Side-chain replacements in a nanobody modeled against a DUF2513 protein

The target is a DUF2513 domain-containing protein from Lacticaseibacillus paracasei, possibly one domain of it.

Target sequence: MRLDPDCIRDVLLTVERHTTYSRIVEPACFIADGLVEKYGEEKLLCHIQKAEAAGFFNEFESRTEGDFTIRGLSTVGHEFLLDSFS

Starting nanobody, numbered sequentially: DVQLVESGGGLVQPGGSLRLSCAASGRTSSIYLMGWFRQAPGKAREFVVAIGRYGAYVDAVSLEGRFTISRDNAKNTVYLQINSLRPEDTAVYYCASTWGGRFGFITSADDFDYWGQGTLVTVSS

Every structure and effect reported here comes from prediction, and none is measured.

The first round tests p.Phe105Leu in the binder's CDR3 loop, where Phe105 only grazes target Val36 and Glu41. Engineered into the starting design, the replacement is predicted to tighten binding greatly. Leu105 settles against Val36, so a smaller, branched side chain probably fits this helical surface better than a flat ring. The variant becomes the template, the best design so far.

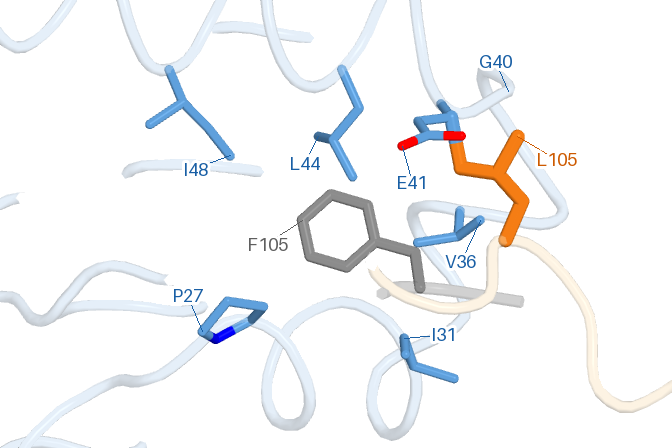
Binder p.Phe105Leu near target Val36 and Glu41, with the old side chain gray, the new one orange and target residues blue. Here and below, any dashes link polar atoms that lie close in one sampled model; the discussion ignores those that don't recur across predictions.

Round 2 tests p.Phe103Tyr in CDR3, where Phe103 lies against target Pro27, Val36, Leu45 and Phe68. When it is modeled, the complex is strongly destabilized, and the variant is dropped. No reliable pose emerges, but a hydroxyl group would plausibly be costly among these nonpolar side chains.

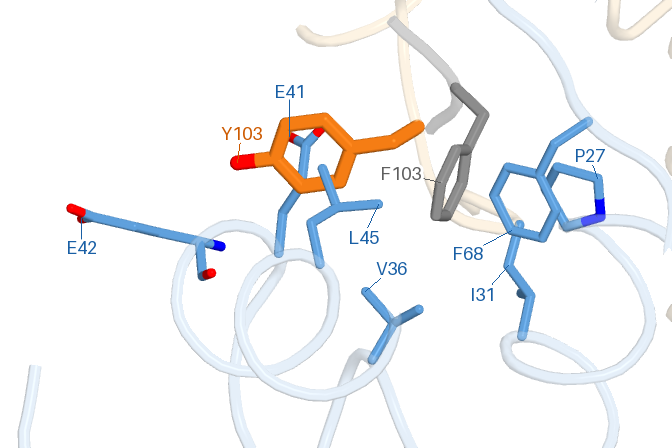
Binder p.Phe103Tyr overlaid on the template's pose, near target Pro27, Val36, Leu45 and Phe68.

Round 3 combines p.Gly100Asn + p.Ile106Phe in CDR3. Gly100 brushes target Glu65, and Ile106 has no lasting contact. Introduced into the binder, the pair improves predicted affinity and becomes the template. Asn100 makes backbone hydrogen bonds with target Thr64 and Gly66 and both touches and hydrogen-bonds to Asp67. Phe106 reaches target Ile31, while binder Arg53 stops resting on target Arg63. Either the polar or the hydrophobic additions could account for the gain.

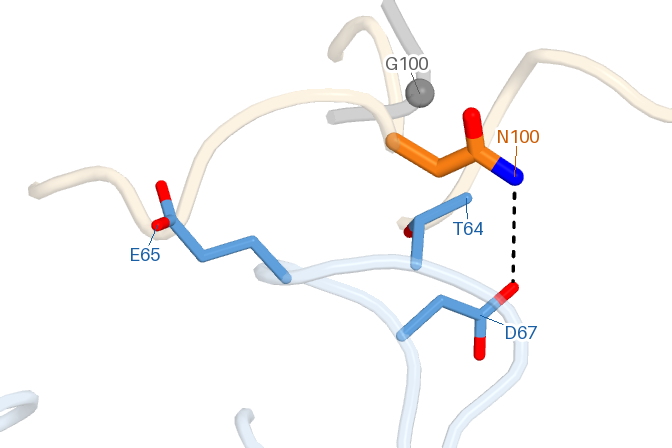
Binder p.Gly100Asn beside target Thr64, Glu65 and Asp67.

Round 4 tests p.Phe103Tyr + p.Phe112Ala in CDR3. Phe103 now contacts target Pro27, Val36, Glu41, Leu44, Leu45 and Phe68, whereas Phe112 has no steady partner on the target. Engineered into the template, the pair is expected to loosen binding sharply and is discarded. The pose is uncertain, and Tyr103 could explain the loss without any contribution from Ala112.

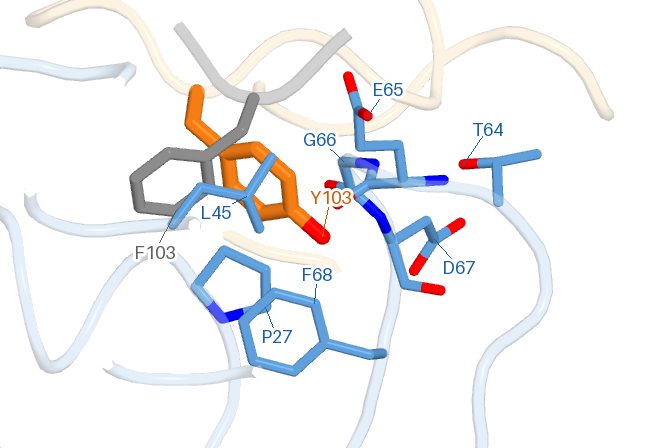
Binder p.Phe103Tyr overlaid on the template's pose, near target Pro27, Leu45 and Phe68.

Round 5 applies p.Phe103Tyr alone to the current template, with Phe103 in the same largely nonpolar pocket. The modeled complex is greatly destabilized, and the template stays. Tyr103 keeps target Leu45 and Phe68 and meets Gly66, but leaves Pro27, Val36, Glu41 and Leu44. Binder Leu105 picks up Pro27 and Leu45, and binder Asn100 loses its bond to Thr64 and bonds to the Asp67 backbone instead of its side chain. The hydroxyl appears to displace the ring and disturb the surrounding loop.

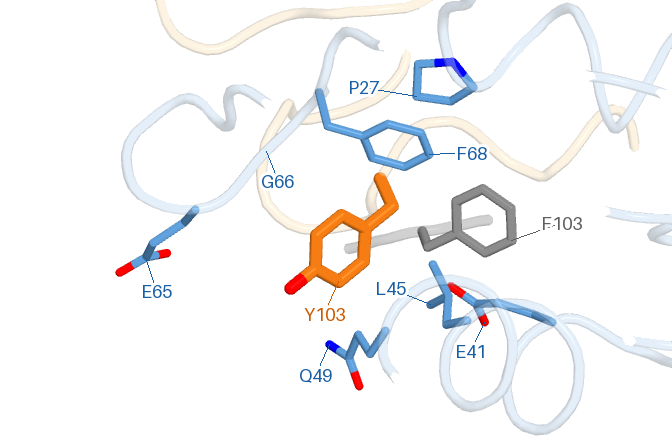
Binder p.Phe103Tyr near target Pro27, Leu45, Gly66 and Phe68.

Round 6 pairs p.Phe103Tyr + p.Thr107Tyr, changing the pocket residue and a CDR3 threonine with no regular target contact. Together they give a severely compromised predicted affinity and are not kept. No dependable pose is available, so the share due to Tyr107 is unknown.

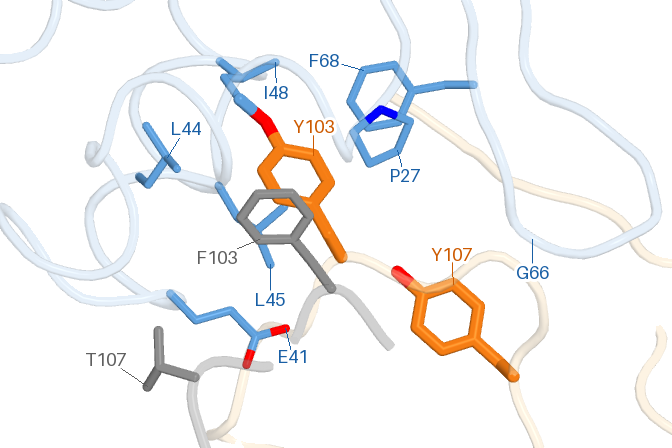
Binder p.Phe103Tyr + p.Thr107Tyr, with target Pro27, Glu41, Leu45 and Phe68.

Round 7 tests p.Asn100Gly + p.Thr107Tyr. Asn100 bonds to target Thr64, Gly66 and Asp67, while Thr107 stays clear of the target. In the template, the pair is predicted to loosen binding and is set aside. Gly100 makes backbone bonds with Thr64 and Asp67, and Tyr107 skims target Glu37. Binder Arg53 regains target Arg63, and binder Phe103 adds target Ile48 and a backbone bond to Glu41. These contacts do not clearly explain the decline.

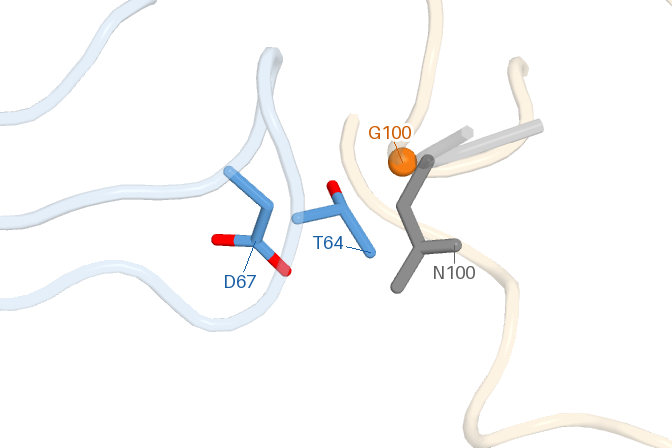
Binder p.Asn100Gly beside target Thr64 and Asp67.

Round 8 isolates p.Thr107Tyr, at a position that makes no steady contact in the template. When it is modeled, the complex is strongly destabilized, so Thr107 stays. Tyr107 leans on target Glu37 and binder Phe103 gains a backbone bond to Glu41, but binder Asn100 loses its bonds to target Gly66 and Asp67, and binder Tyr32 no longer touches Asp67. The bulky ring may shift the loop, a change that the flexible Gly100 of round 7 perhaps absorbs better.

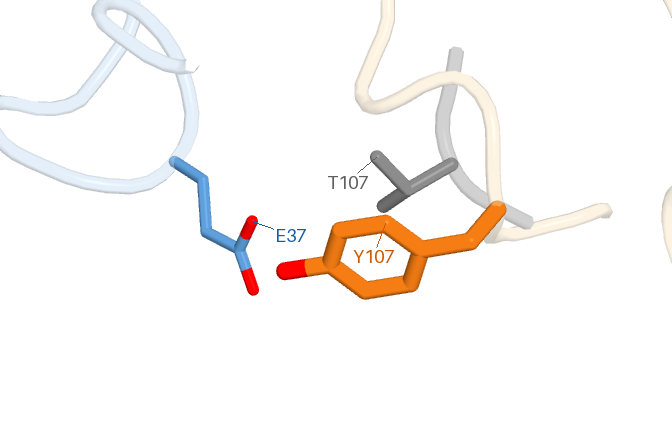
Binder p.Thr107Tyr beside target Glu37.

Round 9 combines p.Arg102Lys + p.Phe103Tyr in CDR3. Arg102 lightly touches target Glu65 and Gly66, and Phe103 fills its pocket. Introduced into the binder, the pair greatly lowers expected affinity and is dropped. Lys102 grazes Gly66, and Tyr103 contacts only target Leu45 and Gly66. Binder Leu105 again reaches target Pro27 and Leu45, while binder Asn100 loses its hydrogen bonds. The resemblance to round 5 suggests that tyrosine is the main cause.

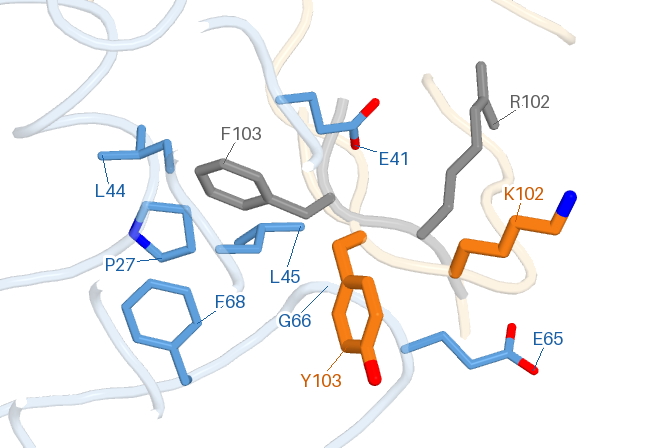
Binder p.Arg102Lys + p.Phe103Tyr near target Leu45, Glu65, Gly66 and Phe68.

Round 10 tests p.Arg53Tyr in CDR2. Arg53 forms a salt bridge with target Asp67 and a backbone bond to Glu26, and lies near the like-charged Arg63. Engineered into the template, the replacement is predicted to weaken binding greatly and is not retained. The variant cannot be placed reliably, but losing the salt bridge probably outweighs any relief from repulsion by Arg63.

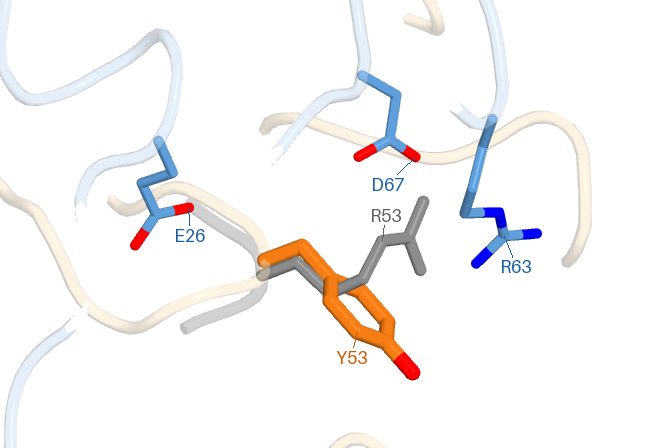
Binder p.Arg53Tyr overlaid on the template's pose, near target Glu26, Arg63 and Asp67.

Round 11 tests p.Asn100Gly + p.Phe103Tyr, changing both the residue bonded to target Thr64, Gly66 and Asp67 and the ring in the pocket. The modeled complex is destabilized, and the template is unchanged. Gly100 only brushes those partners. Tyr103 contacts target Pro27, Glu41, Leu45, Gly66 and Phe68, but misses Val36 and Leu44. Its backbone and that of binder Gly104 bond to Glu41, and binder Arg53 regains target Arg63. The loss is smaller than with Tyr103 alone, again suggesting that glycine lets the loop adapt.

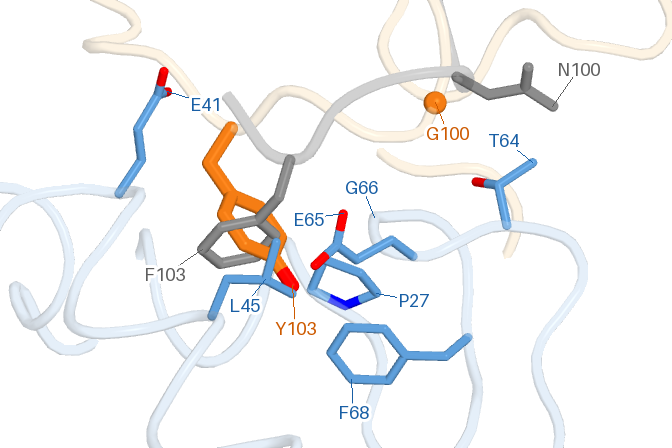
Binder p.Asn100Gly + p.Phe103Tyr near target Pro27, Glu41, Leu45 and Thr64.

Round 12 combines p.Val58Ala + p.Gly104Lys. Val58 in CDR2 covers target Ile31 and Ala32, and Gly104 in CDR3 grazes Ile31 and Glu41. The pair gives a heavily compromised predicted affinity and is discarded. Ala58 keeps only Ala32, and Lys104 just reaches Ile31. Binder Phe103 and Phe106 add contacts with Ile31 and Ala32, respectively, but binder Asn100 loses its hydrogen bonds. Reduced hydrophobic cover or a crowded loop could each be responsible.

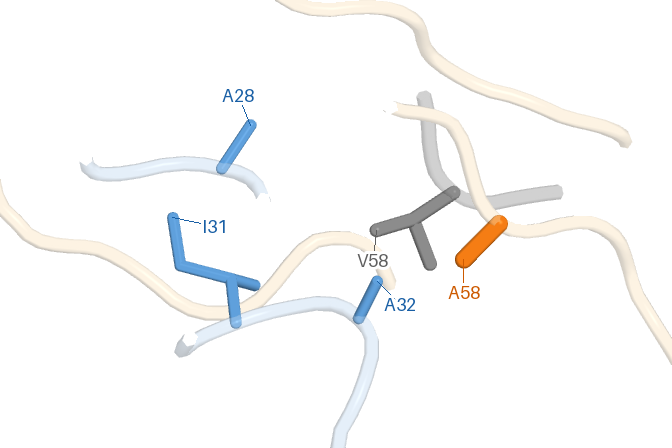
Binder p.Val58Ala near target Ala28, Ile31 and Ala32.

Round 13 tests p.Gly101Ser + p.Arg102Lys in CDR3. Gly101 skims target Thr64 and Glu65, and Arg102 skims Glu65 and Gly66. Engineered into the template, the pair is predicted to preserve binding and is not adopted. Both new residues remain in light contact, which may explain the tolerance. Binder Asn100 loses its bond to target Asp67, while binder Leu105 gains target Pro27 and Ile31.

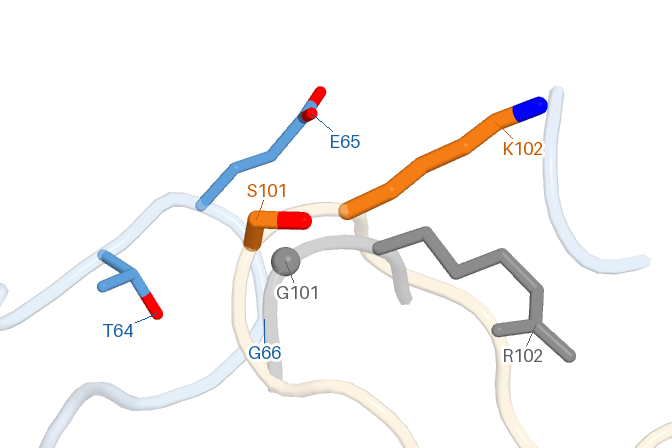
Binder p.Gly101Ser + p.Arg102Lys beside target Thr64, Glu65 and Gly66.

Round 14 tests p.Ser29Ile in CDR1, where Ser29 makes a backbone hydrogen bond with target Arg63. When it is modeled, the complex is greatly destabilized, so serine stays. Ile29 has no lasting contact, and binder Tyr32 loses its hold on target Pro27 and its bonds to Glu26 and Ala28. New CDR3 contacts, including a salt bridge from Arg102 to target Glu41, do not compensate. The larger, nonpolar residue probably repositions CDR1.

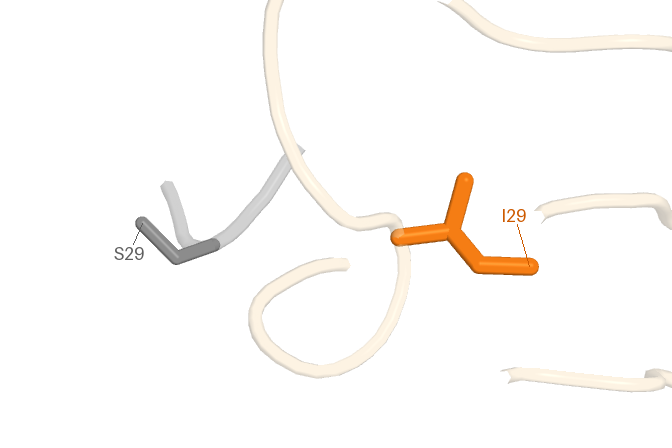
Binder p.Ser29Ile, with the template overlaid on the new pose and no target residue close enough to draw.

Round 15 pairs p.Leu33Lys + p.Leu105Phe. Leu33 in CDR1 brushes target Ala28 and Ile31, while Leu105 rests on Val36 and Glu41 and bonds to Glu41 through its backbone. Introduced into the binder, the pair sharply reduces expected affinity and is dropped. No trustworthy pose results. Undoing round 1 is a likely cause, although a charge near nonpolar target residues may also hurt.

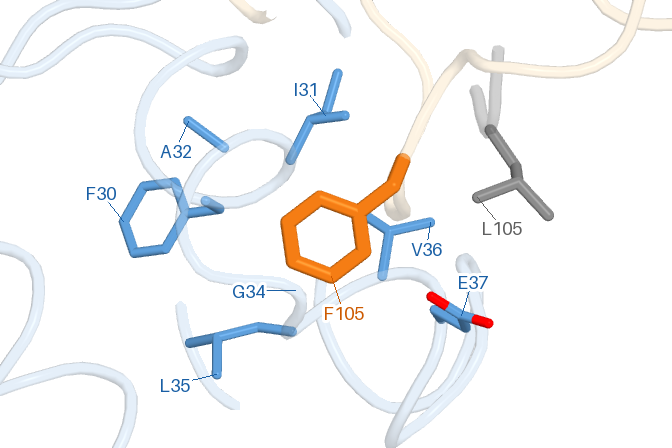
Binder p.Leu105Phe overlaid on the template's pose, near target Ile31, Val36 and Glu37.

Round 16 tests p.Gly52Asp + p.Phe106Ile. Gly52 in CDR2 grazes target Glu26 and Ala28, and Phe106 lies on Ile31. In the template, the pair is predicted to loosen binding greatly and is not kept. The pose is unresolved. Aspartate may crowd and repel Glu26, and isoleucine may fall short of Ile31, but these effects cannot be separated.

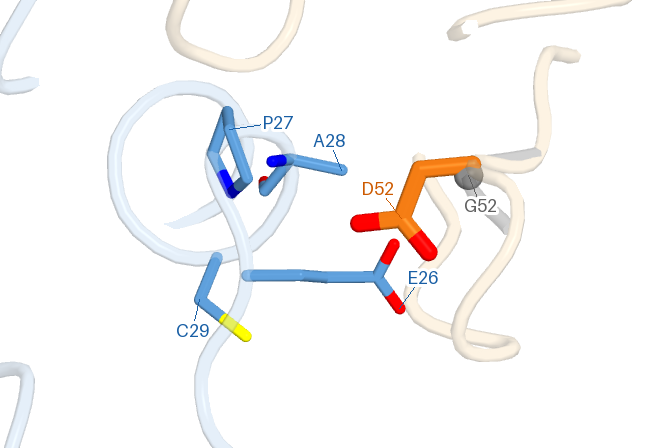
Binder p.Gly52Asp overlaid on the template's pose, near target Glu26 and Ala28.

The best design is the round 3 template, carrying p.Gly100Asn + p.Phe105Leu + p.Ile106Phe. Its predicted binding is much stronger than that of the starting design, and its modeled interface is moderately confident.

Final sequence: DVQLVESGGGLVQPGGSLRLSCAASGRTSSIYLMGWFRQAPGKAREFVVAIGRYGAYVDAVSLEGRFTISRDNAKNTVYLQINSLRPEDTAVYYCASTWNGRFGLFTSADDFDYWGQGTLVTVSS

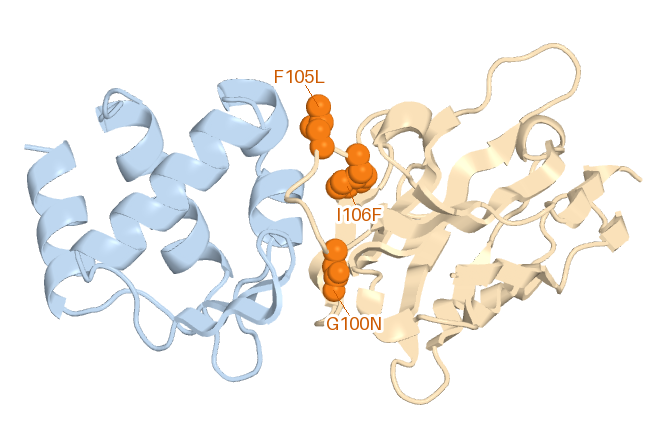
The final complex, with the target pale blue, the binder pale orange and side chains that differ from the start as orange spheres.

Against this target, the predictions favor a binder with a hydrophobic CDR3: phenylalanine at 103 in the pocket lined by target Pro27, Val36, Leu44, Leu45 and Phe68, and leucine at 105 against Val36. Binder Val58 and Phe106 cover target Ile31, and Asn100 bonds along target Thr64 to Asp67, although Asn100 and Phe106 are supported only as a pair.

The polar side of the modeled interface calls for a small residue such as serine at binder position 29 and arginine at 53, facing target Asp67. Binder Tyr32 and the backbone of residues 53 to 56 hydrogen-bond to target Glu26. Binder positions 101 and 102 tolerate a conservative pair of replacements. The predictions disfavor tyrosine at 53, 103 or 107, isoleucine at 29 and phenylalanine at 105. Alanine at 58 or 112 and added charges at 33, 52 or 104 appear only in unfavorable pairs, so the case against each is less certain.